# Substitutions in a minibinder against a Ner DNA-binding protein

The target is a Ner winged helix-turn-helix DNA-binding domain-containing protein from Nitrobacteraceae.

Target sequence: MIPQGWHRADVVAAIHKRNTSLAELARNNGLADATLRAALSYPRKPSNEIIADFLGKNLHELWPHWFDSEGNLIVKTRTRSAAQRSTQKRTAKLSPTGGRV

Starting minibinder sequence: SLRRRRFLREFRAFAREAMRGVELDEEDRRIYRIFMAELEEYVKRPNYEELIRRQLGKPDSPFREDAKELAEAFGVSVEEVIAAVERALARQ

This is the structural model for those sequences.
């Protein structure tokens, strides 16, 4: 069975019990105030690592449905490459005009 | 101030152009909204330009990972997103 993981409210409470907030922790790491809070809603590994390190926990313990026991993202998000998405951007047709052979 | 409104407007202009060639699903649009919300939070900070540049300089930073996800959503390279941020920081 996959471990239960932590409810987002428990993550927030654990931060508060250490006399700070997710916004303050984000600022102390040079991040926008909302950056770490967003990591409670979506797997954002660099942000999740900051929270886990502050709490003295590993990623799998906090978010076992997002990260395996080695801390690698479990969830597949996309199968298309960025290049495949962009291949249909328009290019102007070149018209060979005027002055060259 | 006017500078931070210009910063956000310049990046939105890049984003609008990038989105013209792509079909965005609901997840892609959520990724864009999250990225814009982060930029809006950065510009509330006194030295937001320096903070963003520091995050851009760290390959493993949360900002760089978010730029990568936005690039995937838009179908452009992460280098294009980073360049757009840097151009927006340079504009007045």
């Amino acid at each position: 069975m996959i471990p239960q993981g932590w409810h987002r409210a428990d993550v927030v409470a654990a931060i508060h019990k250490r006399n700070t907030s997710l916004a303050e922790l984000a600022r102390n790491n040079g991040l926008a105030d909302a950056t770490l809070r967003a990591a409670l809603s979506y797997p954002r590994k660099p942000s999740n690592e900051i929270i886990a390190d502050f709490l003295g926990k590993n990623l799998h313990e906090l978010w076992p449905h997002w990260f395996d026991s080695e801390g690698n993202l479990i969830v597949k998000t996309r199968t298309r490459s960025a290049a495949q998405r962009s291949t249909q951007k328009r290019t102007a047709k070149l018209s060979p005009t005027g002055g060259r052979v | 101030s006017l500078r931070r409104r210009r910063f956000l407007r310049e990046f939105r202009a890049f984003a609008r152009e990038a989105m013209r060639g792509v079909e965005l699903d609901e997840e892609d649009r959520r990724i864009y909204r999250i990225f814009m919300a982060e930029l809006e939070e950065y510009v509330k900070r006194p030295n937001y330009e320096e903070l963003i540049r520091r995050q851009l300089g760290k390959p493993d930073s949360p900002f760089r990972e978010d730029a990568k996800e936005l690039a995937e959503a838009f179908g452009v390279s992460v280098e294009e997103v980073i360049a757009a941020v840097e151009r927006a920081l340079a504009r007045q």

All structures and binding effects described here are computed rather than measured.

(1) Substituting Glu41Trp and Ala71Ile in the binder is predicted to weaken the interaction greatly. Binder Glu41, in helix 2, originally rests against target Ala32 near the like-charged Asp33, while binder Ala71 has no stable contact. The variant cannot be placed reliably on the target. Tryptophan may be too bulky here, but neither substitution is tested alone. The starting design remains the parent, meaning the best design so far.

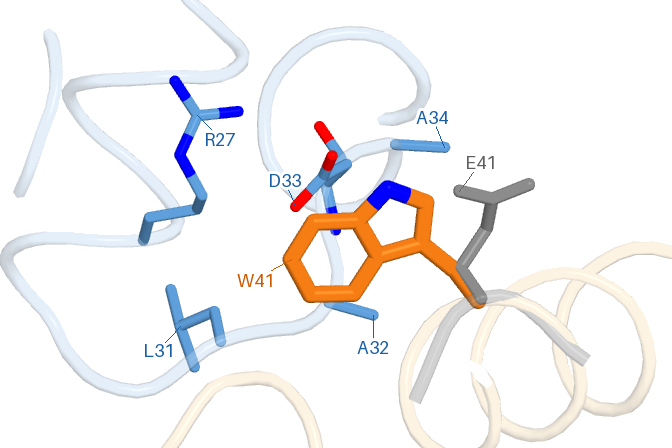
Glu41Trp overlaid on the parent's pose near target Arg27 and Leu31 to Ala34, with the old side chain gray, the new one orange and target residues blue. Throughout, dashed lines are the polar contacts of just the one model drawn; a bond that most other predictions lack is treated as absent in the text.

(2) In the Arg30Glu and Pro62Asp variant, predicted recognition of the target is far poorer. In the parent, binder Arg30 in helix 2 lies against target Tyr42, and binder Pro62 in helix 4 meets target Leu31 and Pro46. No dependable binding arrangement emerges, possibly because a charged aspartate suits that nonpolar patch poorly. The parent is retained.

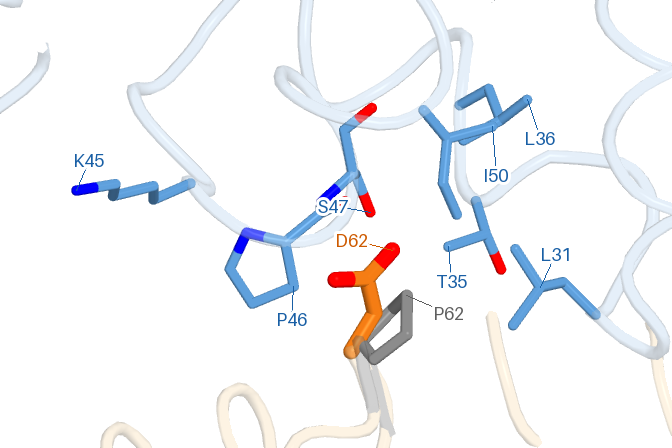
Pro62Asp overlaid on the parent's pose, with target residues including Leu31, Pro46 and Ile50.

(3) The Glu27Lys and Arg45His variant is modelled as a much worse binder than the parent and is discarded. Binder Glu27 in helix 2 only grazes target Thr77 and Arg78, whereas binder Arg45, in a loop, lies along target Arg27 and hydrogen-bonds to the Leu31 backbone. The variant's placement is uncertain. Histidine may fall short of that backbone, and lysine may be repelled by target Arg78.

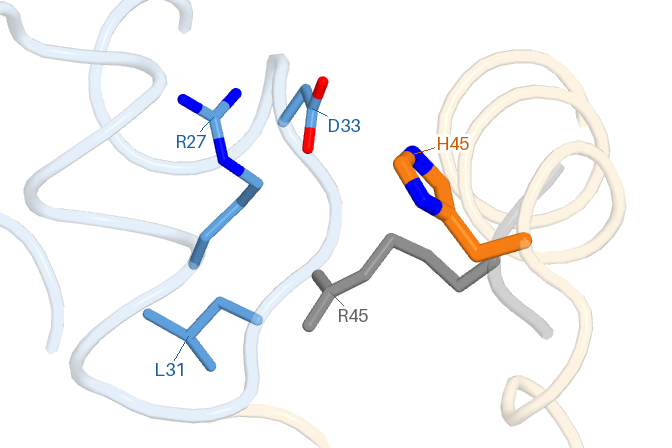
Arg45His overlaid on the parent's pose beside target Arg27, Leu31 and Asp33.

(4) Together, Tyr42Leu and Gln55Phe sharply weaken the predicted interaction, so the parent stands. Binder Tyr42 in helix 2 covers target Leu31 and Ala32. Binder Gln55 in helix 3 also touches target Leu31 and hydrogen-bonds to the Asn29 backbone. A phenylalanine side chain cannot form that bond, although without a reliable model of the complex the cause stays open.

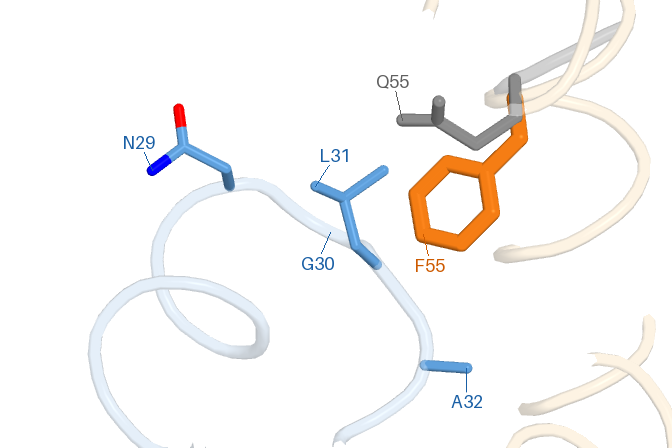
Gln55Phe overlaid on the parent's pose beside target Asn29 to Ala32.

(5) With Ala37Glu and Glu41Asp, both in helix 2, predicted recognition is far better. Binder Asp41 keeps the contact with target Ala32 and adds a hydrogen bond to the Ala34 backbone, while binder position 37 has no stable contact in either model. Binder Glu38 also gains contact with target Ala32, and binder Tyr42 hydrogen-bonds to the backbone of target Gly30. The shorter aspartate plausibly fits the start of a target helix, where backbone amides are exposed, but its contribution is not isolated. This variant becomes the parent.

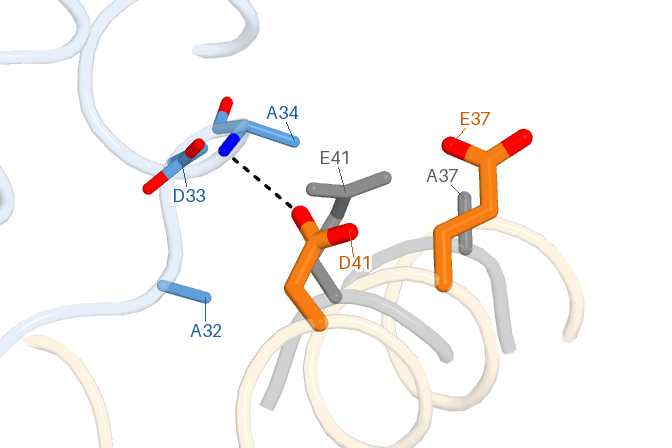
Glu41Asp and Ala37Glu with target Ala32, Asp33 and Ala34.

(6) The Glu17Tyr and Arg45Phe variant is expected to bind much worse than the parent and is dropped. Binder Glu17 in helix 1 has no lasting contact, while binder Arg45 engages target Arg27 and the Leu31 backbone. As with histidine at this position, no trustworthy placement results. This suggests that arginine's reach and hydrogen bonding matter, though both variants carry a second substitution.

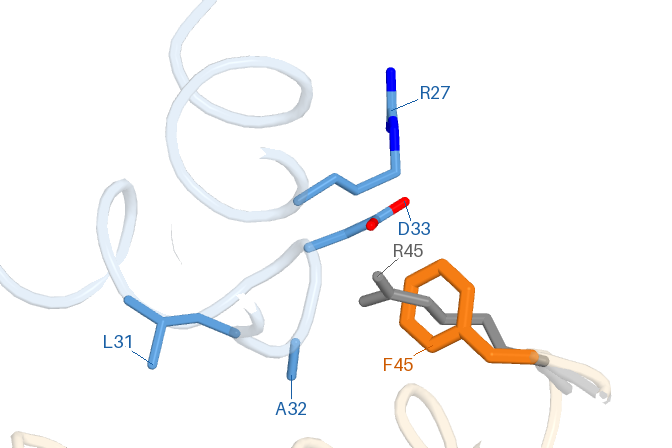
Arg45Phe overlaid on the parent's pose beside target Arg27 and Leu31 to Asp33.

(7) The pair Arg16Glu and Phe74Leu strengthens the computed interaction. Binder position 16 in helix 1 has no stable contact before or after. In helix 4, Phe74 only brushes target Lys89, and leucine makes no persistent contact. The hydrogen bond from binder Tyr42 to target Gly30 disappears, so the contacts do not explain the gain. Both substitutions are carried forward.

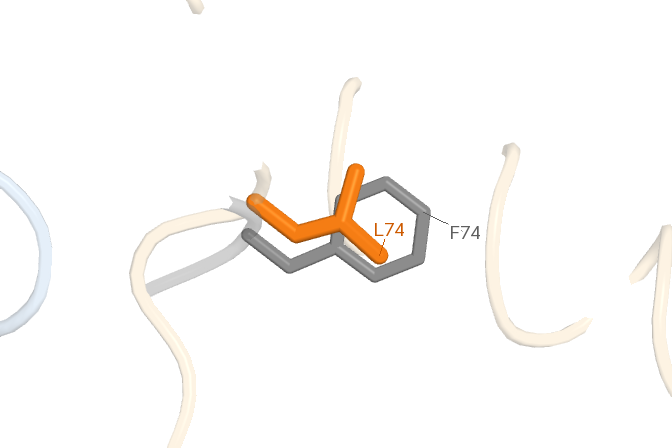
Phe74Leu, with no target residue near enough to draw.

(8) In the Tyr42Leu and Gly75Asn variant, modelled recognition is poorer. Binder Leu42 still meets target Leu31 and Ala32, and binder Asn75, in a loop, hydrogen-bonds to target Ser86. However, the binder shifts, and its Asp41 loses the bond to target Ala34. Binder Glu37, which in the current parent touches target Ala34 and forms a salt bridge with Arg37, loses these contacts. The larger tyrosine may help hold helix 2 in position. The parent is unchanged.

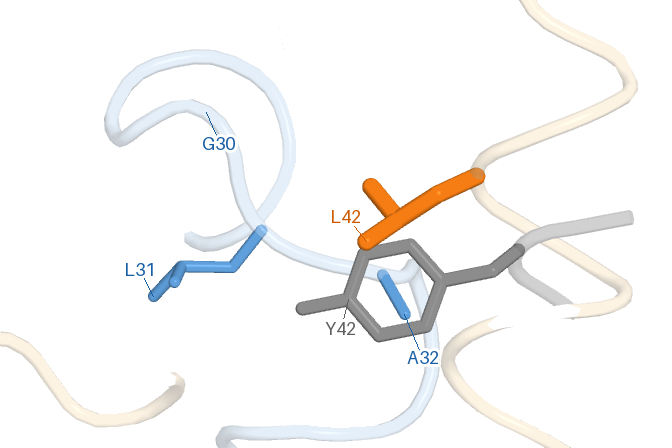
Tyr42Leu with target Gly30, Leu31 and Ala32.

(9) The Glu65Tyr variant looks, by prediction, like a worse binder than the parent and is set aside. Binder Glu65 in helix 4 touches target Pro46, and tyrosine extends this contact to target Arg44. Meanwhile, binder Asp66 stops resting against that arginine, and binder Glu37 loses target Ala34 and Arg37. The ring may gain its contact at its neighbor's expense.

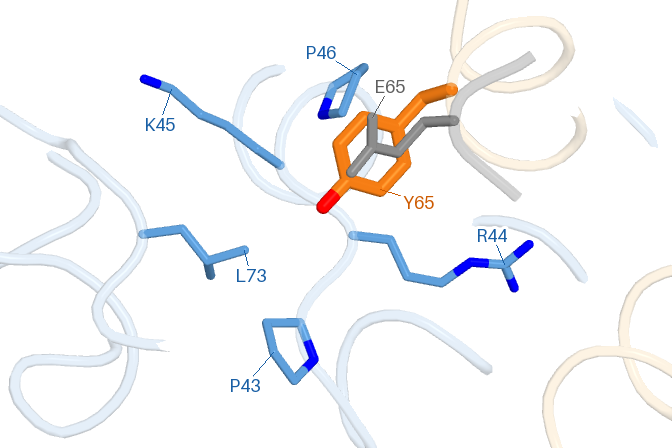
Glu65Tyr with target Pro43 to Pro46 and Leu73.

(10) Combining Ala18Val with Pro62Asp greatly weakens the predicted interaction, and neither is kept. Binder Ala18 in helix 1 has no stable contact in the parent, whereas binder Pro62 sits against target Leu31 and Pro46. Neither variant containing Pro62Asp yields a reliable complex, which supports the inference that this patch disfavors a carboxylate.

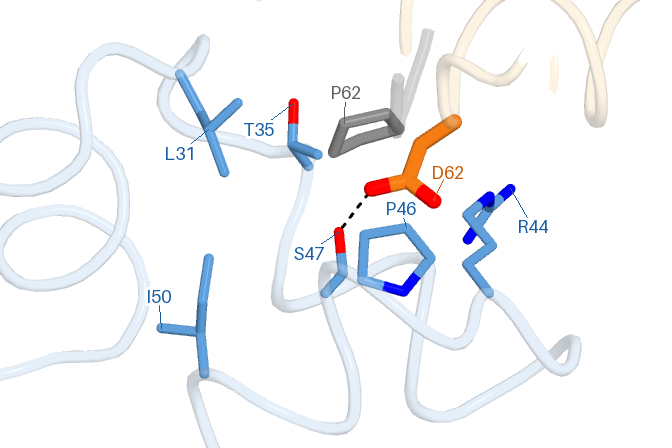
Pro62Asp with target residues including Leu31, Pro46, Ser47 and Ile50.

(11) With Arg20Leu and Tyr42Met, computed recognition is far poorer, and the parent stays. Binder loop position 20 has no lasting contact in either form. Binder Met42 keeps target Ala32 but loses Leu31, and the binder moves, breaking the links from its Glu37 and Asp41 to target Ala34 and Arg37. Leucine and methionine both accompany a shift, suggesting that hydrophobicity alone does not replace tyrosine.

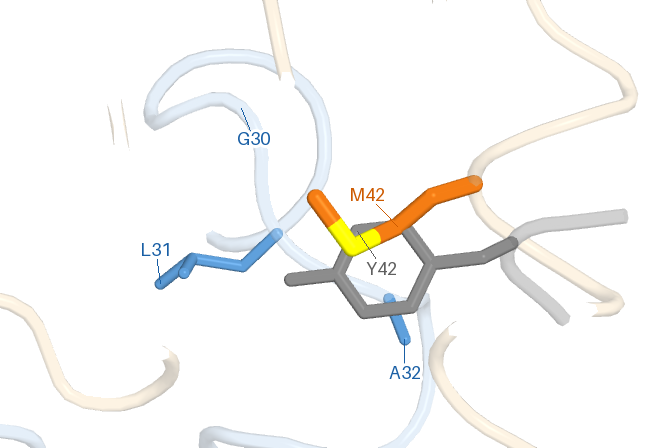
Tyr42Met with target Gly30, Leu31 and Ala32.

(12) The Asp28Glu and Asp66Ala variant is predicted to be a much worse binder than the parent and is not retained. Either acid at binder position 28, in helix 2, forms salt bridges with target Arg78 and Arg85. In helix 4, Asp66 pairs with target Arg44, which alanine scarcely reaches. The binder shifts, and its Glu27 and Glu37 lose salt bridges to target Arg78 and Arg37, respectively. Removing the charge at position 66 is a plausible but unisolated cause.

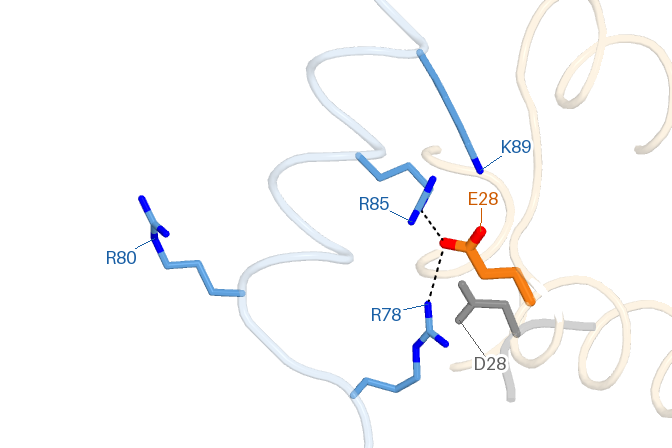
Asp28Glu with target Arg78, Arg80, Arg85 and Lys89.

(13) Asp66Glu alone greatly weakens the modelled interaction. Glutamate preserves the packing and salt bridge with target Arg44, yet binder Glu38 loses its hydrogen bond to target Thr35, and binder Glu37 loses target Ala34 and Arg37. The extra methylene may alter the spacing between the proteins, so length appears to matter even when charge is conserved. The parent keeps Asp66.

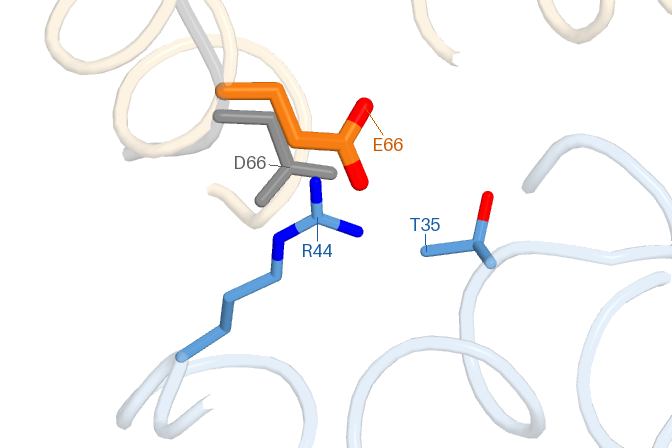
Asp66Glu with target Thr35 and Arg44.

(14) In the Met19Arg variant, predicted recognition is much poorer. Neither side chain at this helix 1 position contacts the target consistently. Binder Val22 gains contact with target Arg85, but binder Glu37 and Glu38 suffer the same losses as in variant 13. The effect seems indirect, perhaps because a charge disturbs the binder's own packing. Met19 is retained.

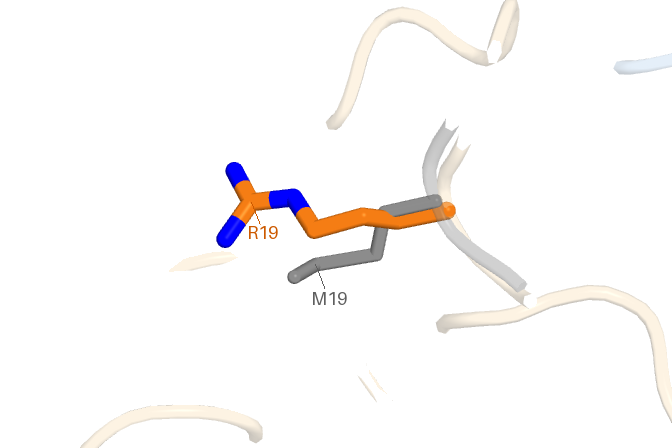
Met19Arg with the parent overlaid on the variant's pose and no target residue near enough to draw.

(15) The Gln55Phe and Glu65Lys variant is expected to bind far worse than the parent and is discarded. Binder Gln55 and Glu65 touch target Leu31 and Pro46, respectively, but their replacements cannot be positioned with confidence. Phenylalanine may crowd the target loop, consistent with variant 4, and lysine may bring positive charge too near target Arg44.

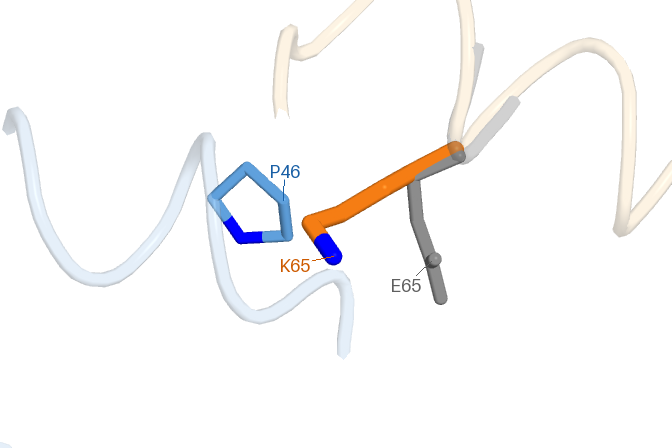
Glu65Lys overlaid on the parent's pose beside target Pro46.

(16) Asp60Gly is predicted to strengthen the interaction. This binder loop position only skims target Pro46 before and after. Elsewhere, binder Ile34 gains contact with target Arg44, binder Glu38 with target Ala34, and binder Tyr42 regains its bond to target Gly30. Some contacts lapse, including the salt bridge from binder Glu38 to target Arg44. Glycine's flexibility may let the helices settle more favorably. This variant becomes the parent.

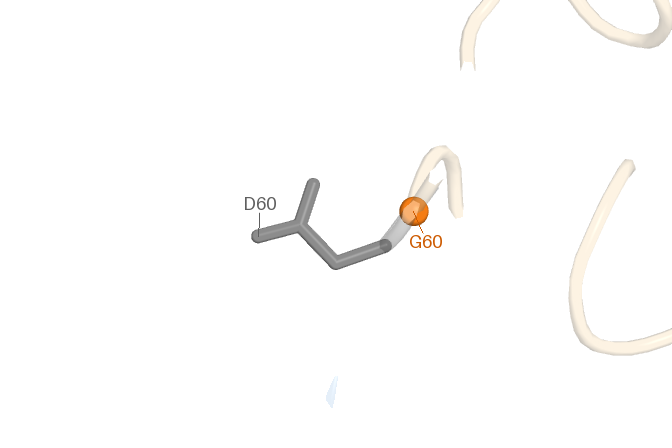
Asp60Gly, with no target residue near enough to draw.

(17) With Asp28Ser and Arg30Glu, computed recognition is poorer, and neither substitution is kept. Binder Asp28 forms salt bridges with target Arg78, Arg80 and Arg85, all of which serine forfeits. Binder Glu30 still lies against target Tyr42 and removes a like-charge pairing with target Arg44, but the binder shifts. The lost salt bridges probably outweigh that relief.

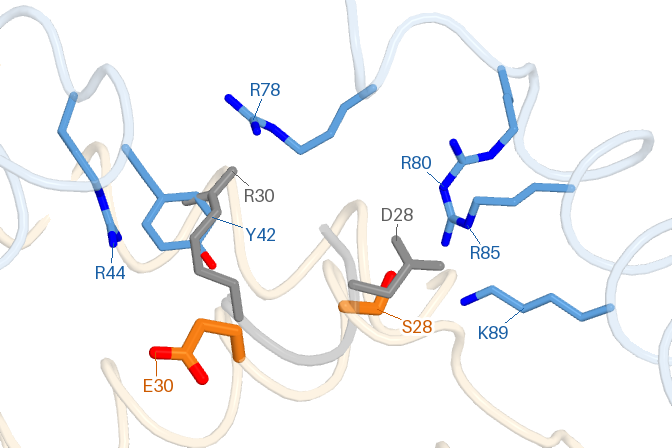
Asp28Ser and Arg30Glu with target Tyr42, Arg44, Arg78, Arg80, Arg85 and Lys89.

The best design overall is variant 16, which carries Arg16Glu, Ala37Glu, Glu41Asp, Asp60Gly and Phe74Leu. Its interface is modelled with confidence, and it is predicted to bind far better than the starting design.

Final sequence: SLRRRRFLREFRAFAEEAMRGVELDEEDRRIYRIFMEELEDYVKRPNYEELIRRQLGKPGSPFREDAKELAEALGVSVEEVIAAVERALARQ

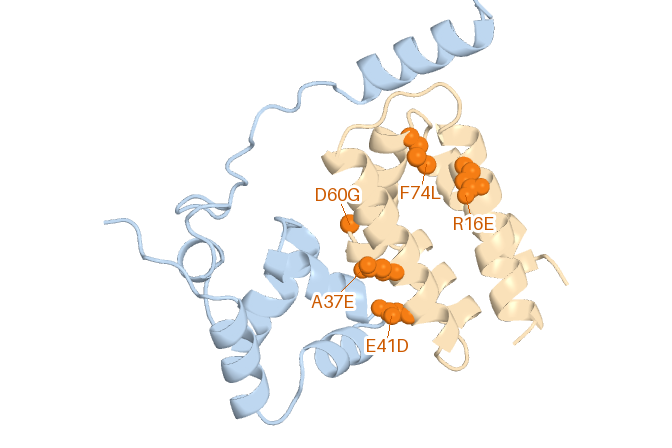
The final complex, with the target pale blue, the binder pale orange and side chains that differ from the start as orange spheres.

Against this target, the predictions favor well-placed acids around a small nonpolar patch. Binder position 28 suits an acid facing target Arg78, Arg80 and Arg85. Aspartate is preferred to glutamate at binder position 66, opposite target Arg44, and probably at position 41, where, introduced alongside Glu37, it reaches the backbone of target Ala34. Binder Ile34 adds nonpolar contact with target Ala38, Tyr42 and Arg44, and binder Glu38 hydrogen-bonds to target Thr35. Around target Leu31, the favored binder residues are an aromatic Tyr42, a compact, uncharged Pro62, and the hydrogen-bond donors Arg45 and Gln55, although this evidence comes from paired substitutions. Glycine is favored at binder loop position 60.

The predictions disfavor arginine at binder position 19 and tyrosine at 65 and, less certainly, bulky rings at 41, 45 or 55 and an acid at 62. They also caution against judging a substitution by its own contacts, since several variants that keep or add one lose others along binder helix 2 and are predicted to bind worse.